Researcher: How does a binder cover greasy side chains when charged ones crowd around them? That is the problem at this site on a DUF6957 family protein from Pseudomonas, and the binder is a helical miniprotein of 76 residues.

The target sequence is: MESNLIADILYGEARNLSGSSLSDDDLIRIVQDEFSDRAVCVVRQWLLLDVLLPECERIEVEAEGRQPTILYAHNVVFDSRGYIPAGDGFVTDYEREFYSCLFETGDVLVVLAGLGGRKYVSQPAVAALKNTDIRSATGLVVHDL

The starting binder is: MTAEEIFRALSRRQKYFGYAGLIKYREAFPDASPEERAEARYGLFKMIYEKRINEFERFQRELQKFLAEVARRRGQ

Structure prediction before any mutation:
Amino acid sequence: MESNLIADILYGEARNLSGSSLSDDDLIRIVQDEFSDRAVCVVRQWLLLDVLLPECERIEVEAEGRQPTILYAHNVVFDSRGYIPAGDGFVTDYEREFYSCLFETGDVLVVLAGLGGRKYVSQPAVAALKNTDIRSATGLVVHDL
Amino acid sequence: MTAEEIFRALSRRQKYFGYAGLIKYREAFPDASPEERAEARYGLFKMIYEKRINEFERFQRELQKFLAEVARRRGQ
């Protein structure tokens, strides 16, 4: 059951989105030159996951100035803090802001490169994603930071 | 004011707009020279600051005008 939920997240239908069309080298250069005042990650192969919450929980998230959307990134191209090795993946906490190719959560700004997707997900699916070793199943690593 | 001074004066959301605008500029003008990039960077931050842009829809409209004007000056 949980393996079916994770497979549906990673390989199921999603609305196609485009992030930045710039190369990895160009994005890394911009981030290093211009975004030096904050933590930034550049990622590829990403999904925006709109978490289906009960209304009371959604209201609490929105009251904190957030949206119940998380980012799953399969491939970290660059992490300005050096915490996430290149080629690893991660999942974020709830969105603080999202515009264009910039997803902000907590104290990190995530630059979305290339093609990605957006879809609704259930809370059990998100819990399964966070609690499983995706590396063993798909070659992905989920970092719970 | 320099571009650095302007950027430091921007709010968190305005800095976010600055980042988005820089990426969009580089996508639109991948062959821009370093001098053109510096001028565009200054112009972008000045636009956000002087027009007091602090909303996404307003920023989107002003960014499109900014990029269109850059294209016109470049003969595109």
């Amino acid at each position: 059951m949980e393996s079916n939920l994770i497979a549906d997240i990673l390989y199921g239908e999603a609305r196609n989105l485009s992030g930045s069309s710039l190369s990895d080298d160009d994005l890394i250069r911009i981030v290093q030159d211009e975004f030096s005042d904050r933590a930034v990650c550049v990622v590829r192969q990403w999904l925006l996951l709109d978490v289906l919450l009960p209304e009371c929980e959604r209201i609490e998230v929105e009251a904190e100035g957030r949206q119940p959307t998380i980012l799953y990134a399969h491939n970290v191209v660059f992490d300005s803090r050096g915490y996430i090795p290149a080629g690893d993946g991660f999942v974020t906490d709830y969105e603080r802001e999202f515009y264009s190719c910039l997803f902000e959560t907590g104290d990190v700004l995530v630059v979305l490169a290339g093609l990605g997707g957006r879809k609704y997900v259930s809370q059990p699916a998100v819990a399964a994603l966070k609690n499983t070793d995706i590396r063993s199943a798909t070659g992905l690593v989920v970092h719970d930071l | 004011m320099t571009a650095e001074e302007i950027f430091r004066a921007l709010s968190r959301r305005q800095k976010y707009f600055g980042y988005a605008g820089l990426i969009k500029y580089r996508e639109a003008f991948p062959d821009a020279s370093p001098e053109e990039r510096a001028e565009a960077r200054y112009g972008l931050f000045k636009m956000i600051y002087e027009k007091r842009i602090n909303e996404f829809e307003r920023f989107q409209r002003e960014l499109q005008k900014f990029l269109a004007e850059v294209a016109r000056r470049r003969g595109q």

Modeller: It has to match shape and charge together. Every structure and binding effect described here is computed, not measured.

Researcher: Binder Lys15, in helix 2, only grazes target Asp37. What does K15N do to binding?

Modeller: It is predicted to weaken binding greatly, leaving no reliable bound arrangement. So faint a contact hardly explains that, though asparagine may destabilize the helix.

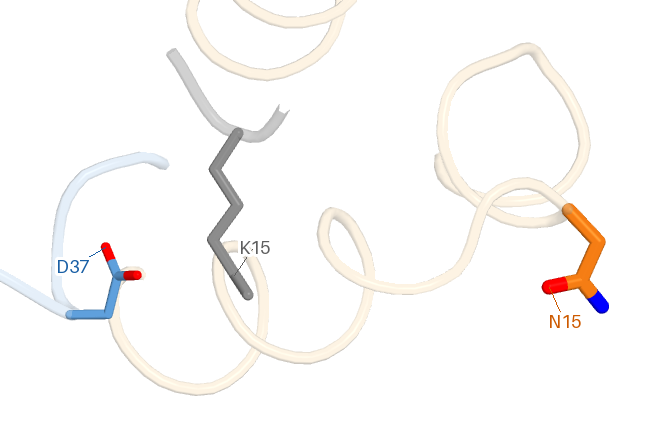
K15N overlaid on the earlier pose near target Asp37, with the old side chain gray, the new one orange and target residues blue. Dashes in these pictures mark polar contacts in a single prediction; some don't hold up in repeat predictions, and the text doesn't count them.

Researcher: Binder Phe7, in helix 1, also brushes target Asp37. Is F7H likely to strengthen binding?

Modeller: No, the prediction is much weaker binding, with no dependable placement. The contacts don't explain why.

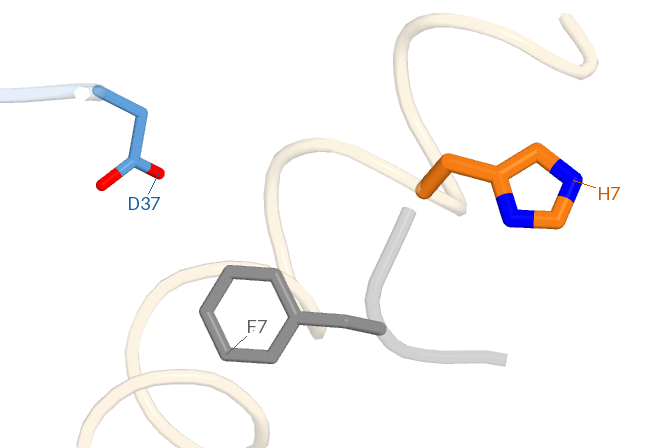
F7H overlaid on the earlier pose, beside target Asp37.

Researcher: Binder Ile23, in helix 2, rests against target Phe35 and Cys101. Is the I23Y variant worse at binding than the start?

Modeller: Yes, far worse as modelled, and its position becomes uncertain. Tyrosine is probably too bulky for this hydrophobic recess.

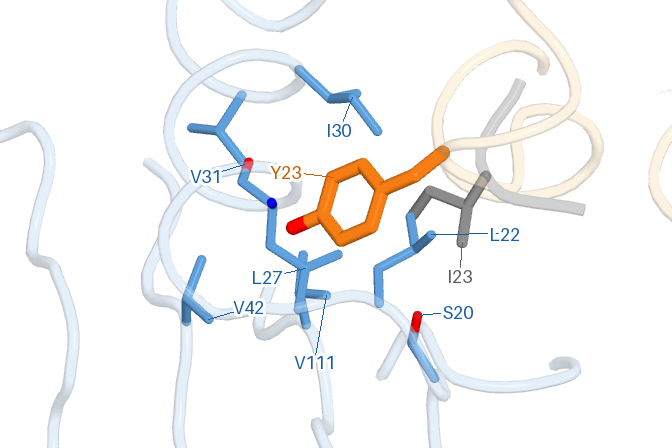
I23Y overlaid on the earlier pose, among target Leu22, Leu27, Ile30, Val31, Val42 and Val111.

Researcher: Binder Phe59, in helix 4, lies against target Tyr99. What does F59M do?

Modeller: Predicted binding falls sharply, and no convincing complex emerges. The ring may help through that contact or by supporting the binder's own fold.

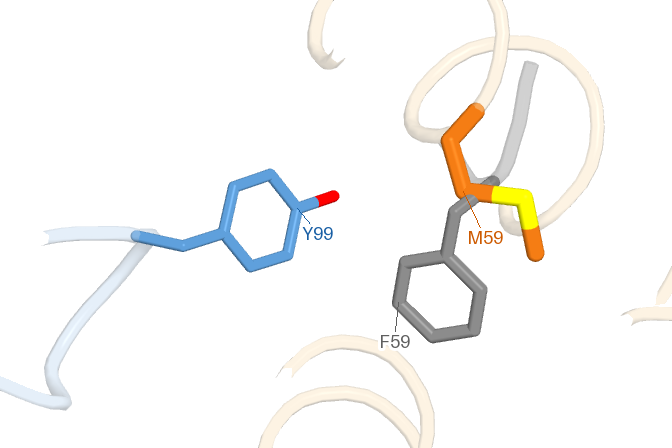
F59M beside target Tyr99.

Researcher: Binder Glu27, in helix 2, hydrogen-bonds to target Ser20 and the Ser21 backbone, and touches Leu22. Is E27N likely to strengthen binding?

Modeller: No, it is predicted to be neutral, so the start remains the working design. Asparagine only skims target Ser21 and Leu22. Binder Tyr16 gains contact with target Glu104, while binder Arg26 loses target Leu22. The glutamate's hydrogen bonds seem dispensable here.

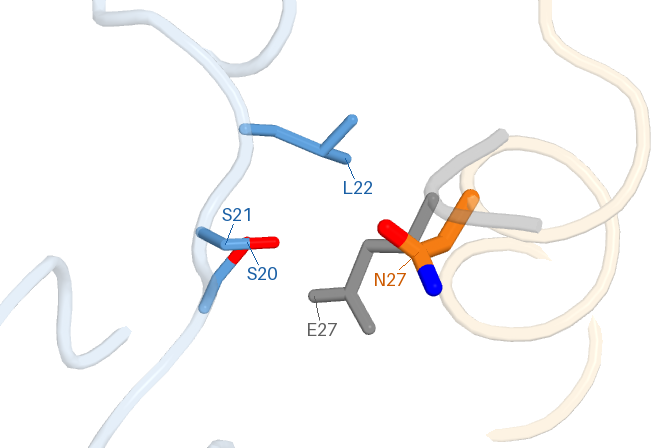
E27N with target Ser20, Ser21 and Leu22.

Researcher: Binder Arg26, in helix 2, meets target Leu22 and Ile30, close to Arg29. Is the R26Q variant worse at binding than the working design?

Modeller: No, it's predicted to be better, and the swap is kept. Glutamine retains both hydrophobic contacts and hydrogen-bonds to target Arg29, plausibly turning repulsion between positive charges into a favorable pairing.

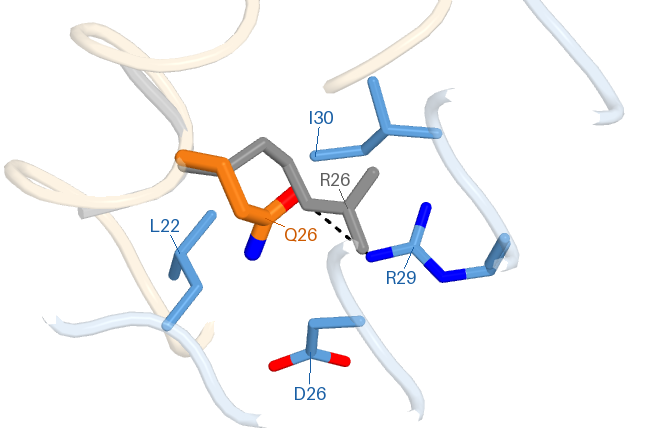
R26Q with target Leu22, Asp26, Arg29 and Ile30.

Researcher: Binder Ala20, in helix 2, touches target Tyr99. What does A20I do to binding?

Modeller: It strengthens computed binding and carries forward. Isoleucine reaches target Ser100 and Leu102 as well as Tyr99, probably filling space that alanine leaves empty. That apparently outweighs losing binder Lys24's hydrogen bond to target Ser100, and the contacts of binder Phe56 and Phe59 with target Glu97 and Tyr99, respectively.

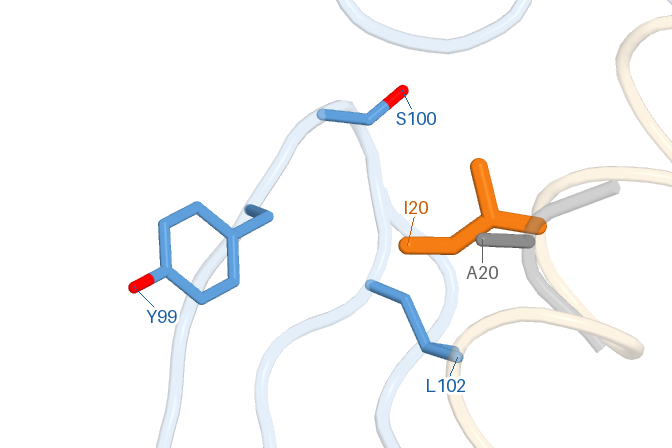
A20I with target Tyr99, Ser100 and Leu102.

Researcher: Binder Phe7 now sits against target Asp37. Is F7H likely to strengthen binding in this design?

Modeller: No, it is expected to be neutral, and Phe7 stays. Histidine makes only glancing contact with target Asp37. The same swap is very costly in the starting binder, so perhaps the improved interface tolerates more.

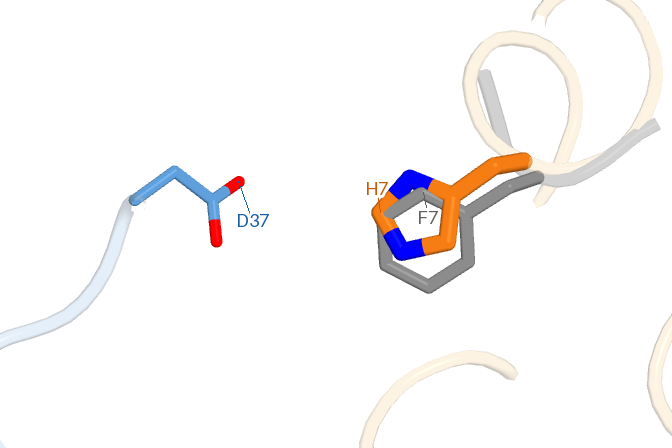
F7H beside target Asp37.

Researcher: In helix 2, binder Tyr16 touches target Glu97, Tyr99, Leu102, Glu104 and Leu109, hydrogen-bonding to the Tyr99 and Leu102 backbone. Binder Tyr19 meets target Phe35, Leu102 and Leu109 and hydrogen-bonds to Asp37. Binder Gln26 still engages target Leu22, Ile30 and Arg29. Is Y16N/Y19R/Q26Y worse at binding than the working design?

Modeller: No, it's better in the prediction, and all three swaps are kept. Binder Asn16 hydrogen-bonds to target Glu97 and Glu104 and touches Leu102. Binder Arg19 keeps the hydrophobic contacts and forms a salt bridge with target Asp37, despite nearby Arg38. Binder Tyr26 covers target Leu22 and Ile30 and hydrogen-bonds to Glu34. Elsewhere, binder Phe56 gains target Ser100, and binder Phe7 loses target Asp37. Better pairing with the target's acids may explain the gain, but this design alone credits no single swap.

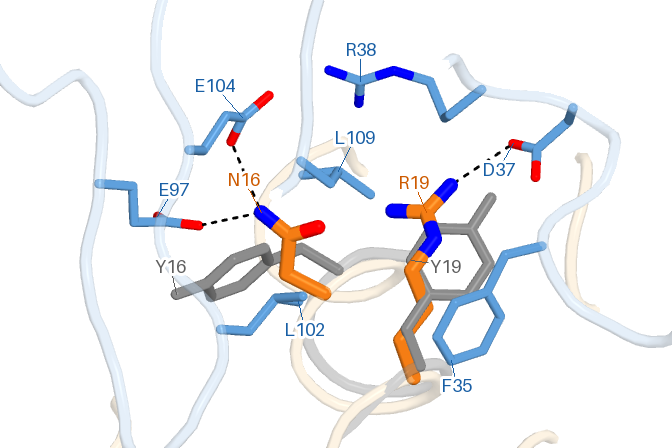
Y16N/Y19R with target Phe35, Asp37, Arg38, Glu97, Leu102, Glu104 and Leu109.

Researcher: Binder Glu27 still hydrogen-bonds to target Ser20 and Ser21 and touches Leu22. What does E27I do?

Modeller: It weakens predicted binding. Isoleucine keeps only target Leu22. Binder Ile23 loses target Val111 and binder Phe56 loses target Ser100, although binder Arg37 no longer crowds target Arg29. Since asparagine is tolerated in the starting binder, polarity may matter more here than particular hydrogen bonds.

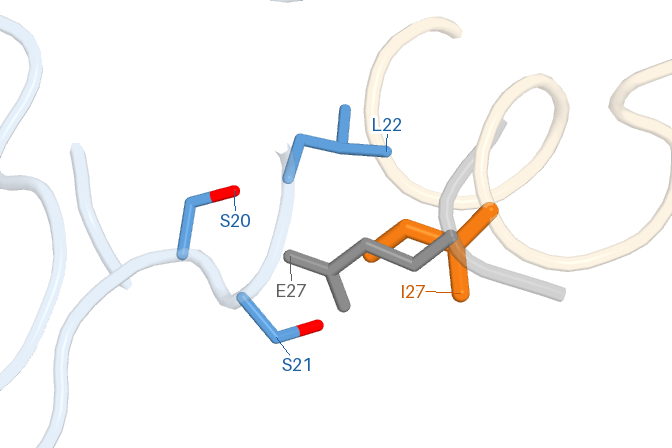
E27I with target Ser20, Ser21 and Leu22.

Researcher: Binder Tyr26 lies over target Leu22 and Ile30 and hydrogen-bonds to Glu34. Is Y26I likely to strengthen binding?

Modeller: No, modelled binding is far weaker, with no trustworthy arrangement. Glutamine and tyrosine both span that patch and reach a polar partner, which short, branched, nonpolar isoleucine probably cannot.

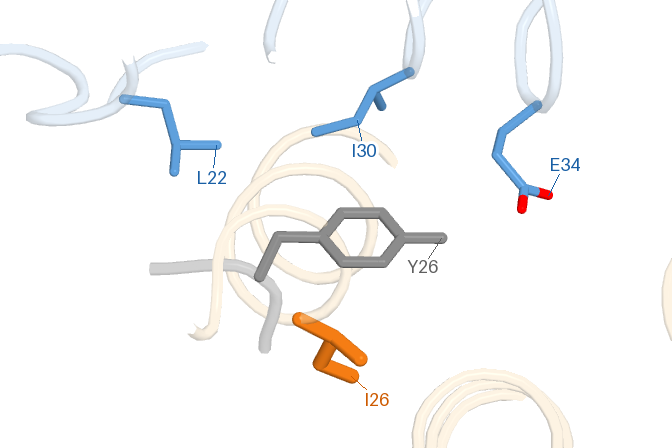
Y26I overlaid on the earlier pose, with target Leu22, Ile30 and Glu34.

Researcher: Binder Phe56, in helix 4, contacts target Tyr99 and Ser100. Is the F56Y variant worse at binding than the working design?

Modeller: No, they're predicted to be comparable, and Phe56 stays. Tyrosine keeps target Tyr99 but loses Ser100, and its hydroxyl appears to add nothing.

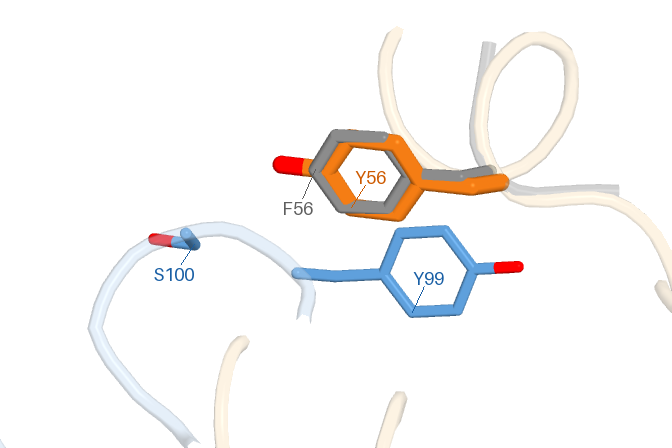
F56Y with target Tyr99 and Ser100.

Researcher: Binder Arg19 pairs with target Asp37 and lies along Phe35, Leu102 and Leu109. What does the reversal R19Y do?

Modeller: It lowers computed binding. Tyrosine keeps the hydrophobic contacts and leans on target Arg38, but the salt bridge goes, as does binder Asn16's hydrogen bond to target Glu97. This suggests that arginine contributes in its own right, probably through its charge.

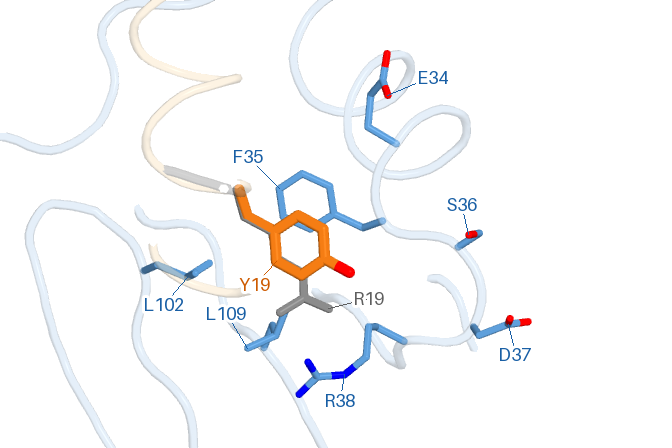
R19Y with target Phe35, Asp37, Arg38, Leu102 and Leu109.

Researcher: That same binder Arg19 sits near the positive charge of target Arg38. Is R19N likely to strengthen binding?

Modeller: No, it is predicted to weaken it. Asparagine touches only target Phe35, and binder Tyr26 loses its hydrogen bond to target Glu34. Arginine's reach and salt bridge seem worth the nearby repulsion.

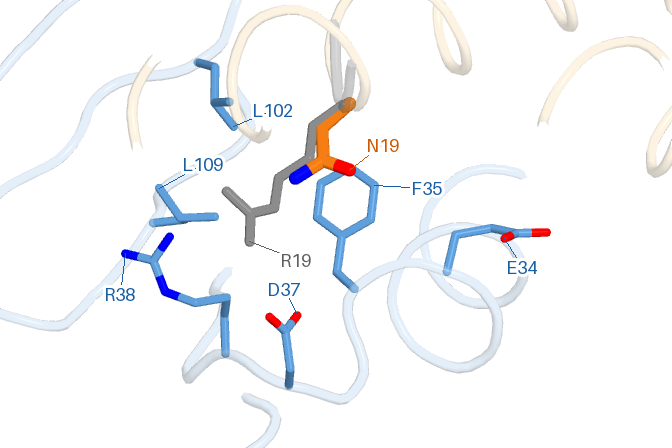
R19N with target Glu34, Phe35, Asp37, Arg38, Leu102 and Leu109.

Researcher: Binder Arg12, in helix 2, forms a salt bridge with target Glu104. Is the R12H variant worse at binding?

Modeller: No, they're comparable as modelled, and Arg12 stays. Histidine touches target Arg96 and Glu104 and hydrogen-bonds to the latter, which may compensate for the lost bridge.

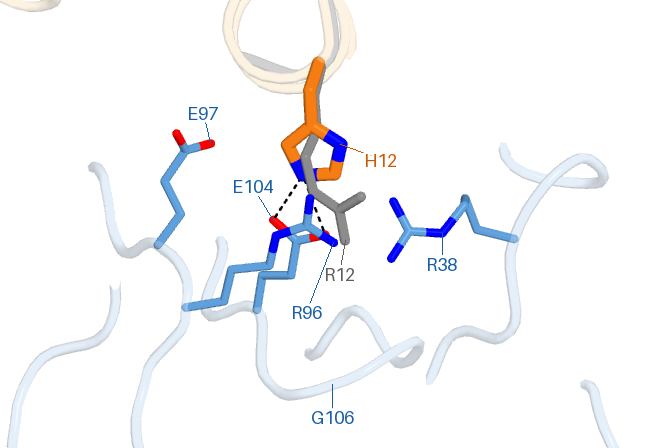
R12H with target Arg38, Arg96, Glu97 and Glu104.

Researcher: Along helix 2, binder Arg13 forms a salt bridge with target Glu97, binder Phe17 touches target Tyr99, and binder Ile23 nestles among target Phe35, Cys101 and Val111. What does R13Y/F17Y/I23L do?

Modeller: It greatly weakens predicted binding. Binder Tyr13 touches target Glu97 without the charge pairing, binder Tyr17 keeps target Tyr99, and binder Leu23 retains only target Phe35. Binder Phe56 also loses target Ser100. The missing salt bridge and poorer fit in the recess are plausible causes, but the swaps' effects can't be separated.

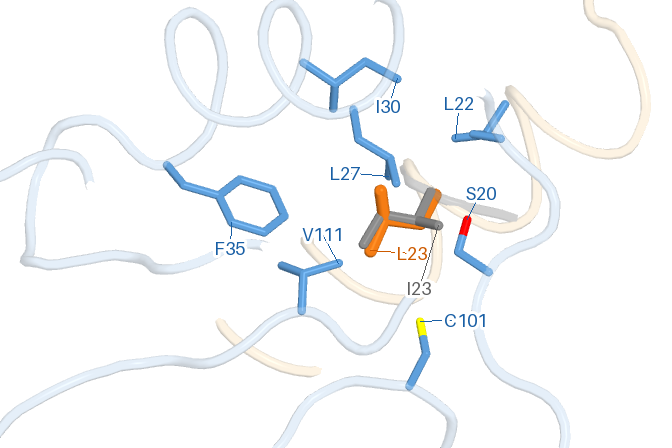
I23L with target Leu22, Ile30, Phe35, Cys101 and Val111.

Researcher: Which design is best overall?

Modeller: The working design, which differs from the start by Y16N/Y19R/A20I/R26Y. It is predicted to bind far better than the start, with a confidently modelled interface.

Its sequence is: MTAEEIFRALSRRQKNFGRIGLIKYYEAFPDASPEERAEARYGLFKMIYEKRINEFERFQRELQKFLAEVARRRGQ

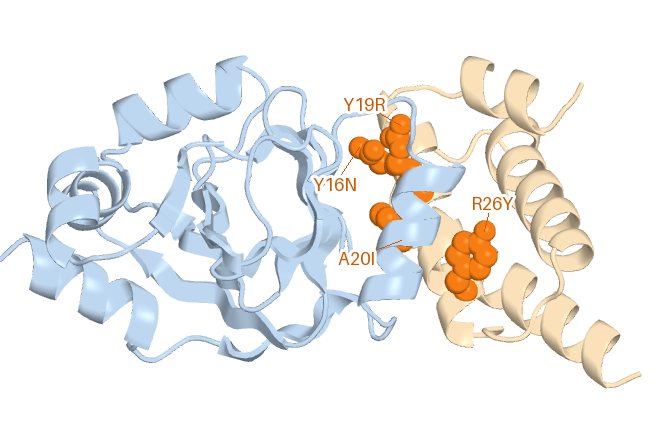
The whole final complex, with the target pale blue, the binder pale orange and side chains that differ from the start as orange spheres.

Researcher: What does this target want from a binder?

Modeller: The predictions favor an interface carried by helix 2, with a hydrophobic center. Isoleucine at binder position 20 covers target Tyr99, Ser100 and Leu102, and another at binder position 23 fits against target Phe35, Cys101 and Val111. Aromatic rings at binder positions 17 and 56 also meet target Tyr99.

Around that center, they favor partners for the target's acids. Binder Arg19 combines hydrophobic reach with a salt bridge to target Asp37. Binder Arg12, Arg13 and Asn16 engage target Glu97 and Glu104 between them, with histidine serving about as well at 12. Binder position 26 suits an uncharged side chain that both packs and hydrogen-bonds, such as glutamine or tyrosine, and 27 suits a polar one.

The predictions argue against tyrosine at binder position 23, arginine at 26, isoleucine at 26 or 27, and tyrosine or asparagine at 19. They also favor caution with binder Phe7, Lys15 and Phe59, where swaps can be costly despite limited contact with the target.